# Reading a binder interface on a MoaD/ThiS family protein, one mutation at a time

The target is a MoaD/ThiS family protein from an unclassified *Oceanispirochaeta*; proteins of this family typically act as small sulfur carriers with a glycine-rich C-terminal tail. The site sets a mixed chemical problem. Its strands present greasy side chains beside charged and polar ones, while its glycine tail has no side chains to grip and offers mainly backbone. How can one small surface satisfy all three?

The binder is a 91-residue helical minibinder that meets the target through helix 2, helix 3 and the loop between them. All structures and all effects on binding described here come from computer prediction; none was measured in a laboratory.

Target sequence: MKALVEFVGYFALKTGKRSFTATLENREATVLDFLKQVEQAFVHSNLIVTEGVSLRSGVLIFHRKINGGTERIFDMNTILEEVNGHIIISTLMGGG

Starting binder, the first parent sequence: GSEERKERIERRFARAERRMAEVIAAHDGPKVAEIRAYALHRLNSFTETFRLLYESGSSEAERERNLRAMEELVDRLEEATEEFLEAVRRQ

Here is the predicted structure of the unmutated complex.
């Protein structure tokens, strides 16, 4: 399946990109699985995930609904296909 | 209740945003151009993140967690304004 993350604030600055797309072979891939792939592709410093098992403090994940609305994702074990493979990542740290 | 708290947090954010925008505007010039650009990026980032939090929440528990995140975001914005002023003063 195709997955998309939109970068907000700090992560847009660190990656130099507004978004990132990847193809995930596992249809049961979770949001966490995708975030690990994102971190390995661009960040390489564990800024998103702690030890590959949980979201770092202050990182915020949202999903873009098909109708254009936005909802926050609290459970990183959410199946990515269930959120249409489209997430937004931001942080409380404010670009710092 | 929670709607009143959300309105108070929104007003506090608006004041902090306005203050940061004003101090950035007041320190213009080639010697601070990079400092200003970085501060403006941070301000835009705070504003976008606040909007995402403000518009989110399908349950009361989720909205409450977002309110706490919004409060922390306002604190961070106020801190960023002071960091900007300190950086400018060092020039």
């Amino acid at each position: 399946m195709k997955a998309l993350v939109e970068f907000v604030g700090y992560f847009a600055l660190k990656t130099g990109k507004r978004s990132f797309t990847a193809t995930l072979e596992n249809r049961e891939a979770t949001v966490l699985d995708f975030l690990k792939q994102v971190e390995q592709a661009f960040v390489h410093s564990n800024l998103i995930v702690t030890e590959g098992v949980s979201l770092r403090s202050g990182v915020l994940i949202f999903h873009r609904k098909i109708n254009g609305g936005t909802e926050r994702i609290f459970d990183m074990n959410t199946i990515l296909e269930e959120v249409n493979g489209h997430i937004i990542i931001s942080t409380l740290m404010g670009g710092g | 209740g929670s709607e009143e708290r959300k309105e108070r947090i929104e007003r506090r954010f608006a004041r902090a945003e306005r203050r940061m925008a004003e101090v950035i505007a007041a320190h213009d010039g080639p010697k601070v151009a990079e400092i200003r650009a970085y501060a403006l990026h941070r301000l835009n980032s705070f504003t976008e993140t606040f909007r995402l939090l403000y518009e989110s929440g399908s349950s009361e528990a989720e909205r409450e967690r977002n309110l706490r995140a919004m409060e922390e975001l306002v604190d961070r914005l106020e801190e960023a304004t002071e960091e900007f002023l300190e950086a400018v003063r060092r020039q």

## Ser45Thr, Glu48Pro and Leu73Gly

What happens when binder helix 2 takes Ser45Thr and Glu48Pro while helix 3 takes Leu73Gly?

Together they are expected to reduce affinity, so the parent sequence stays. Thr45 keeps the contact with target Gly9 and adds Tyr10, and Pro48 still touches Val8, as Glu48 did. Leu73, however, packed against Leu92, and Gly73 hardly reaches it. Losing leucine's greasy bulk is a plausible cost, but three mutations arrived together and none can be blamed alone.

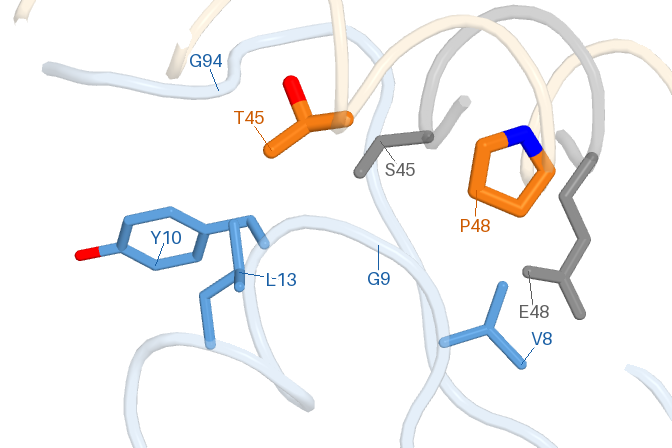
Binder mutations Ser45Thr and Glu48Pro near target Val8, Gly9, Tyr10, Leu13 and Gly94, with old side chains gray, new ones orange and target residues blue. Throughout, dashed lines are the polar contacts of just the one model drawn; only those that persist from model to model count as bonds in the text.

## Arg42Leu

Can Arg42, on helix 2 facing the glycine tail, become the similarly long but uncharged Leu42?

Predicted binding is far weaker, and the parent sequence is kept. The Arg42 side chain hydrogen-bonds to the backbone of target Gly94. For Leu42 the model finds no placement it trusts, so its new contacts cannot be read. The likely reason is that leucine cannot form hydrogen bonds through its side chain.

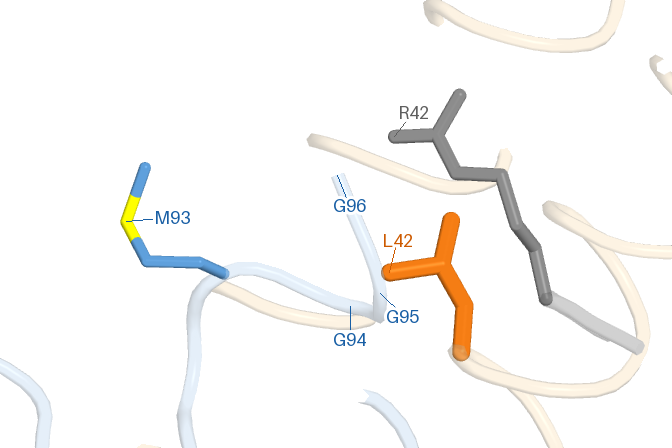
Arg42Leu laid onto the earlier design's pose, beside target Met93, Gly94, Gly95 and Gly96.

## Tyr38Leu

Tyr38 sits earlier on helix 2, also near the tail. What does Tyr38Leu do?

Predicted affinity is essentially unchanged, so the mutation is not carried forward. The Tyr38 side chain hydrogen-bonds to the backbone of target Gly95, whereas Leu38 holds no lasting contact. Binder Glu72 also loses its contact with Leu92. The inference is that the tyrosine's hydrogen bond contributes little here.

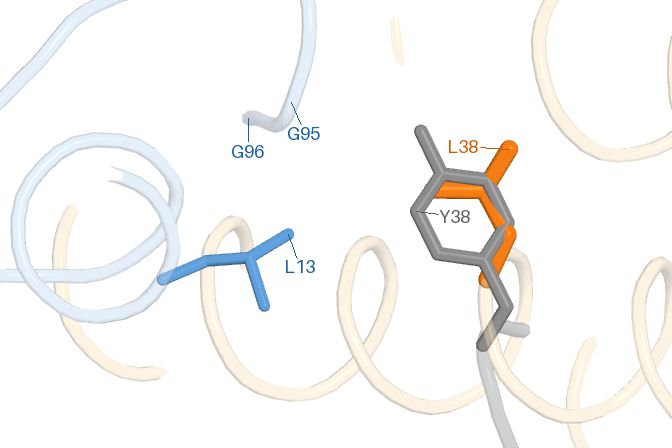
Tyr38Leu near target Leu13, Gly95 and Gly96.

## Phe46Gln, Leu53Asp and Ser56Lys

How does the interface take Phe46Gln and Leu53Asp on helix 2, plus Ser56Lys in the following loop?

The trio is expected to reduce affinity severely, and the parent sequence remains. Before the change, Phe46 packs on target Gly94, Leu53 on Leu60 and Phe62, and Ser56 on Glu71. Afterward, no reliable pose emerges. Placing a charged aspartate where leucine met greasy residues is a likely problem, though the round cannot separate it from the other two mutations.

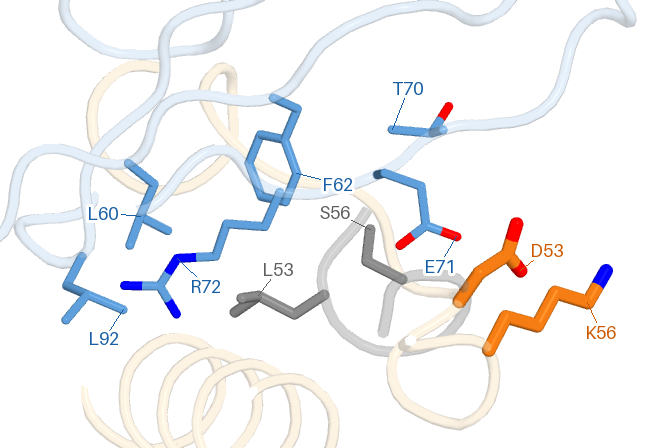
Leu53Asp and Ser56Lys laid onto the earlier design's pose, near target Leu60, Phe62, Thr70, Glu71, Arg72 and Leu92.

## Leu52Glu

What if only Leu52, on helix 2, changes, becoming Glu52?

Predicted binding is much weaker, and the parent sequence stands. Leu52 rests against target Phe62 and Ile88, both nonpolar. The model gives no dependable position for Glu52. Because this mutation is alone, the loss belongs to it, and the probable cause is a negative charge forced toward a greasy patch.

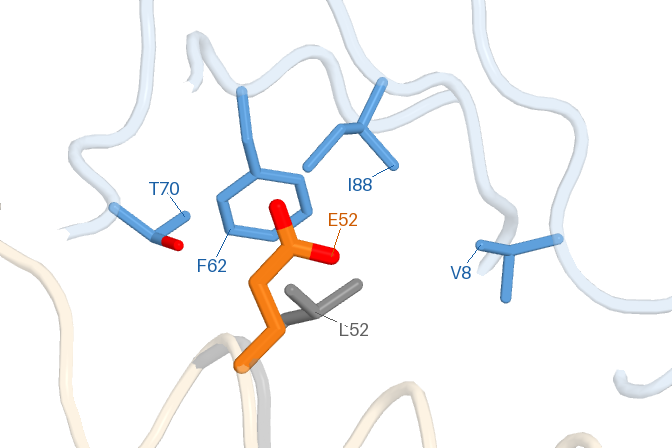
Leu52Glu laid onto the earlier design's pose, with target Val8, Phe62, Thr70 and Ile88.

## Ala69Val

Ala69, on helix 3, makes only marginal contact with target Arg72 and Leu92. Does the larger Val69 help?

It is expected to reduce affinity, so alanine stays in the parent sequence. Val69 does pack against Leu60 and Leu92, while the backbone hydrogen bond from binder Gly57 to Glu71 disappears. The contacts do not clearly explain the result: more greasy contact at this position simply fails to bring a predicted benefit.

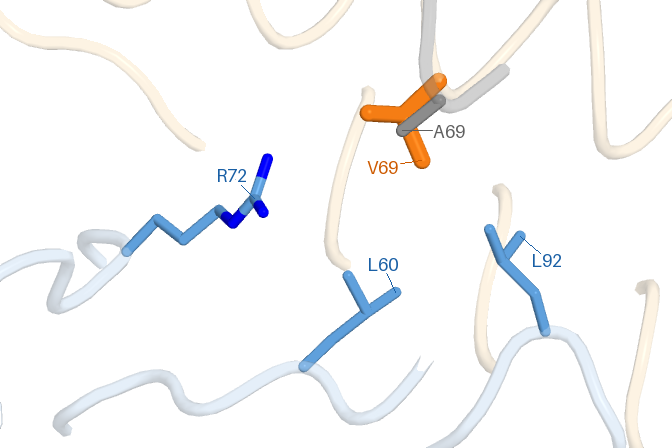
Ala69Val near target Leu60, Arg72 and Leu92.

## Ala69Glu

Would a charged side chain at the same helix 3 position, Ala69Glu, fare differently?

Predicted affinity barely moves, and the parent sequence is retained. Glu69 forms a salt bridge with target Arg72, a sensible pairing of opposite charges, and packs on Leu92. Meanwhile the backbone hydrogen bonds from Gly57 and Ser58 to Glu71 vanish, as does Glu72's contact with Leu92. Those losses may offset the gain, but the contacts alone cannot settle it.

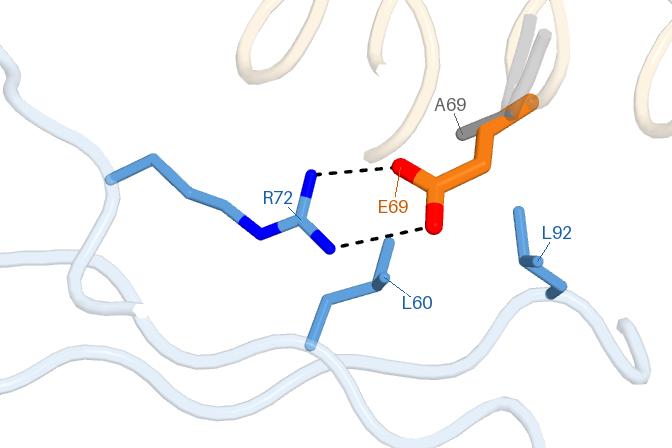
Ala69Glu near target Leu60, Arg72 and Leu92.

## Ser45Glu, Phe46Tyr and Leu73Lys

What follows from Ser45Glu and Phe46Tyr on helix 2 combined with Leu73Lys on helix 3?

Predicted binding is far weaker, leaving the parent sequence in place. Ser45 had touched target Gly9, Phe46 had packed on Gly94, and Leu73 on Leu92. None of the replacements has a trustworthy pose. Lysine's charge suits Leu92 poorly, which may contribute, but the combined round assigns no individual blame.

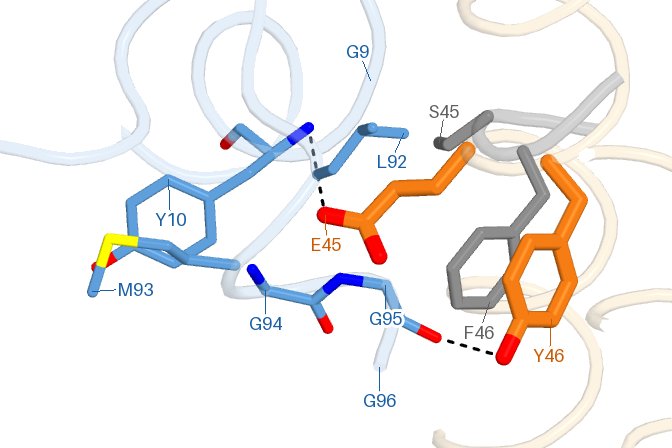
Ser45Glu and Phe46Tyr near target Gly9, Tyr10, Leu92, Met93, Gly94, Gly95 and Gly96.

## Leu52Gln, Ser58Lys and Asn66Glu

Can the interface absorb Leu52Gln on helix 2, Ser58Lys in the loop and Asn66Glu on helix 3?

A large drop in affinity is predicted, and the parent sequence continues. Leu52 had packed on target Phe62 and Ile88, the Ser58 backbone had hydrogen-bonded to Glu71, and the Asn66 side chain to Arg72. The new contacts cannot be resolved. Polar Gln52 against a greasy patch is a reasonable suspect, in keeping with Leu52Glu, but it is not isolated here.

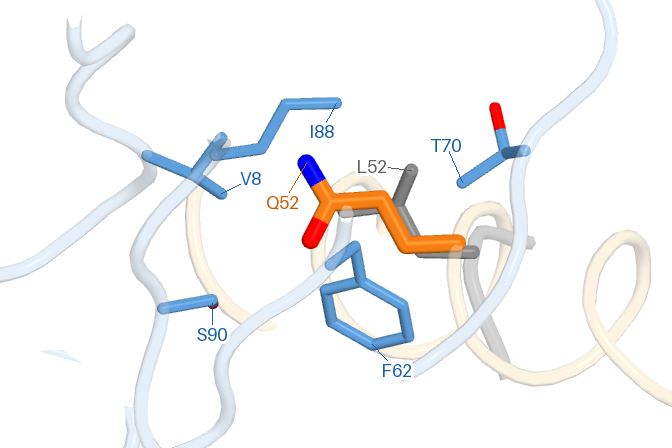
Leu52Gln laid onto the earlier design's pose, near target Val8, Phe62, Thr70, Ile88 and Ser90.

## His41Phe

His41 lies on helix 2. What does exchanging one aromatic ring for another, His41Phe, achieve?

This mutation is expected to enhance affinity, and Phe41 enters the parent sequence. Both side chains pack on target Gly9 and Leu13. Ser45 loses its contact with Gly9, and the backbone hydrogen bonds from Gly57 and Ser58 to Glu71 drop out, yet the prediction still improves. Phenylalanine's less polar ring probably suits Leu13 better.

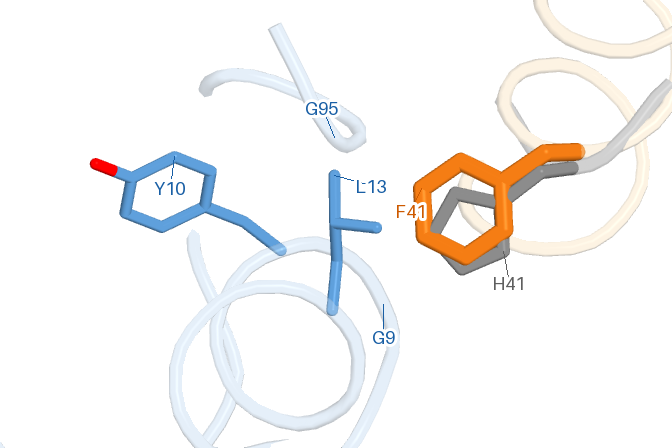
His41Phe near target Gly9, Tyr10, Leu13 and Gly95.

## Glu48Arg, Leu53Lys and Glu72Asp

With Phe41 in place, what do Glu48Arg and Leu53Lys on helix 2 and Glu72Asp on helix 3 do?

Predicted binding becomes much weaker, so the parent sequence does not change. Glu48 packs on target Val8, Leu53 on Leu60 and Phe62, and Glu72 on Leu92; their replacements have no credible placement. Lys53 would bring charge to a greasy site, a likely fault shared with the earlier Leu53Asp, though both came in groups.

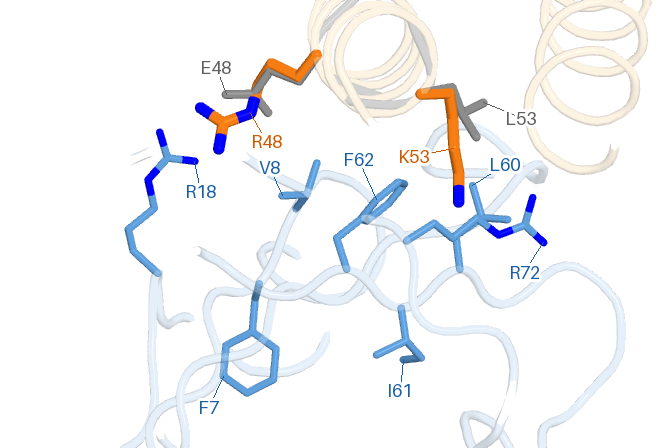
Glu48Arg and Leu53Lys laid onto the earlier design's pose, near target Phe7, Val8, Arg18, Leu60, Ile61, Phe62 and Arg72.

## Arg42Ala, Arg65Gln and Ala69Leu

What if helix 2 takes Arg42Ala while helix 3 takes Arg65Gln and Ala69Leu?

The combination is expected to reduce affinity greatly, and the parent sequence is kept. Some contacts look favorable: Gln65 hydrogen-bonds to target Arg72, and Leu69 packs on Leu92 as Ala69 did. But Ala42 loses Arg42's light contact with Gly94, Gly95 and Gly96. Removing the arginine's polar side chain is a likely cause, consistent with Arg42Leu, though not proven by this trio.

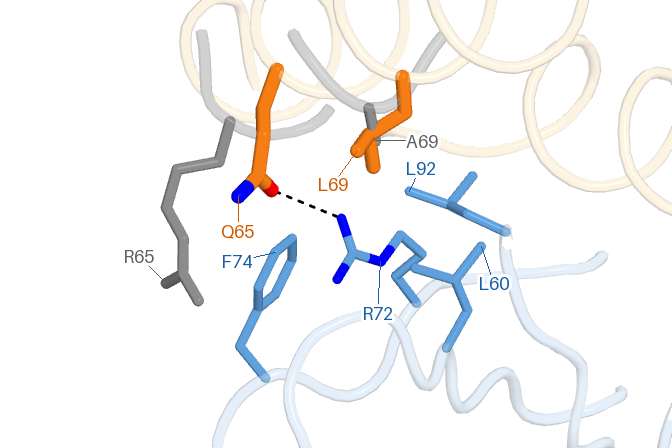
Arg65Gln and Ala69Leu near target Leu60, Arg72, Phe74 and Leu92.

## Leu52Met

Polar residues have already been tried at position 52 on helix 2. What about another nonpolar one, Leu52Met?

Predicted binding is stronger, and Met52 joins Phe41 in the parent sequence. Leu52 packs on target Val8, Phe62 and Ile88; Met52 keeps the last two and trades Val8 for Thr70. Nearby, Glu55 gains a hydrogen bond to Thr70, and the Ser56 side chain gains one to the backbone of Arg72. Methionine probably works because it stays nonpolar while being more flexible.

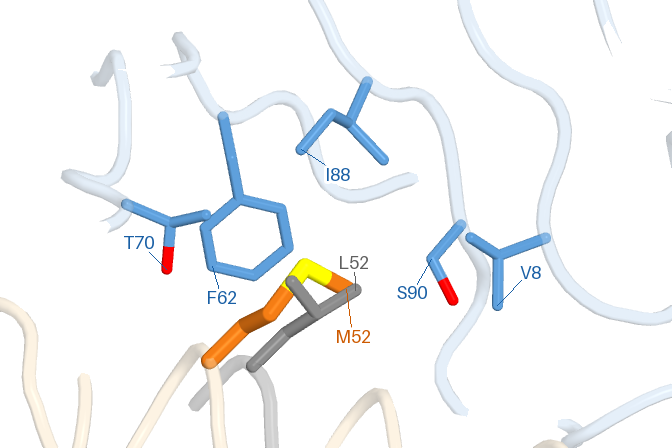
Leu52Met near target Val8, Phe62, Thr70, Ile88 and Ser90.

## Ala69Gln

Back on helix 3, does an uncharged polar side chain, Ala69Gln, improve on alanine?

The model sees no real difference in affinity, so Ala69 stays. Gln69 hydrogen-bonds to target Arg72 and packs on Leu92, and binder Leu53 gains contact with Arg72. As with Ala69Glu, added polar contact here brings no clear predicted return, and the contacts do not say why.

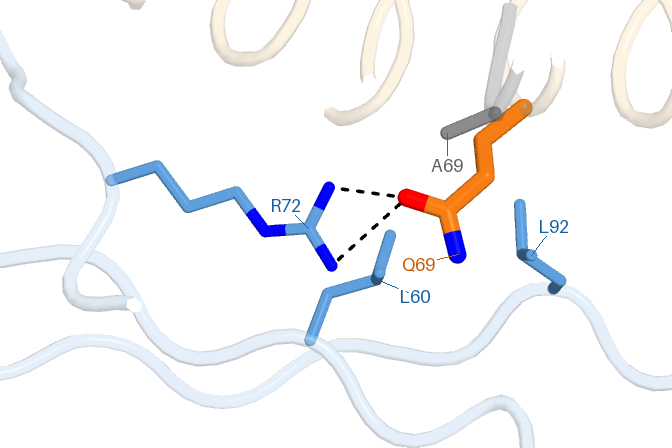
Ala69Gln near target Leu60, Arg72 and Leu92.

## Ser58Lys, Glu64Arg and Arg76Asn

What do Ser58Lys in the loop and Glu64Arg and Arg76Asn on helix 3 do together?

As a set they are expected to enhance affinity, and all three enter the parent sequence. Ser58's backbone hydrogen bond to target Glu71 gives way to packing by Lys58. Asn76 keeps Arg76's contact with Met93 and adds a side-chain hydrogen bond to the backbone of Leu92. Arg42 also gains one to the backbone of Met93. Residue 64 has no steady contact before or after. Lysine's positive charge near Glu71 may help, but the credit cannot be divided.

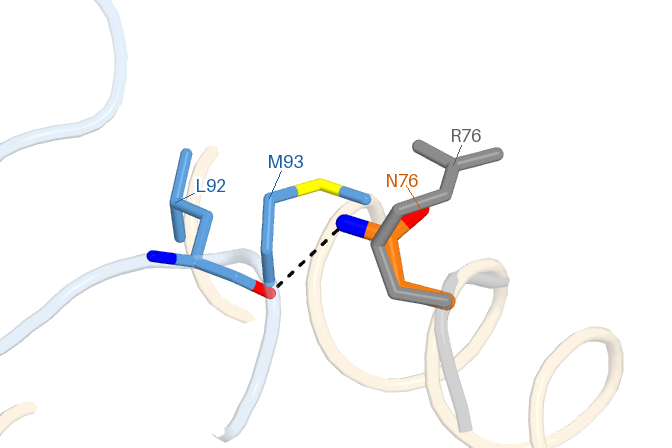
Arg76Asn near target Leu92 and Met93.

## Arg65Glu

Arg65, on helix 3, lies close to target Arg72, which has the same charge. Does Arg65Glu relieve the tension?

Predicted affinity stays about level, and Arg65 is retained. Both side chains pack on target Phe74, and Glu65 no longer places like charge near Arg72. No salt bridge appears, however. The preserved contact with Phe74 may be why so little changes.

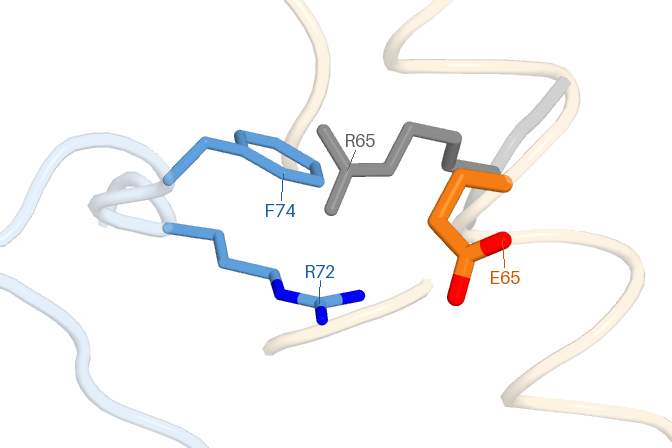
Arg65Glu near target Arg72 and Phe74.

## The final design

The last parent sequence is the best design overall, with predicted binding far stronger than the starting binder's. It carries His41Phe, Leu52Met, Ser58Lys, Glu64Arg and Arg76Asn, and its modelled interface is confident.

Final binder: GSEERKERIERRFARAERRMAEVIAAHDGPKVAEIRAYALFRLNSFTETFRMLYESGKSEAERRRNLRAMEELVDNLEEATEEFLEAVRRQ

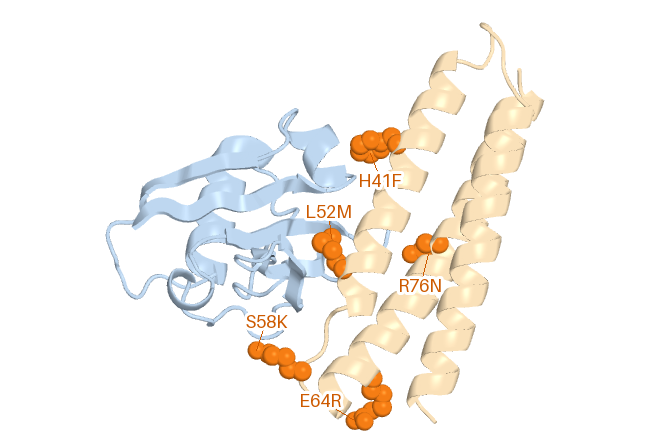
The whole final complex, with the target pale blue, the binder pale orange and the side chains that differ from the start shown as orange spheres.

## What this target wants from a binder

The predictions favor a nonpolar core on helix 2. Position 52 wants a greasy side chain against target Phe62 and Ile88: methionine is favored over leucine, and glutamate is strongly disfavored. Leu53, facing Leu60 and Phe62, is best left greasy too, although its charged replacements were tested only in groups. At position 41, phenylalanine is favored over histidine beside Gly9 and Leu13.

The glycine tail calls for side chains that can hydrogen-bond to backbone. Arg42 is the clearest case, since leucine alone costs much predicted affinity. Asn76 may do similar work at Leu92, but it arrived with two other mutations. Not every such bond matters: Tyr38 can become leucine with little predicted change.

Around target Glu71 and Arg72, complementary charge or polarity is sensible but no guarantee. Lys58 near Glu71 belongs to a favorable set, while glutamate or glutamine at position 69 reaches Arg72 without a clear gain. Valine there is disfavored, so small Ala69 is a sound default. Position 65 tolerates arginine or glutamate.

Above all, avoid putting charge against the greasy strands or removing Arg42, and do not judge a mutation by its number of new contacts alone.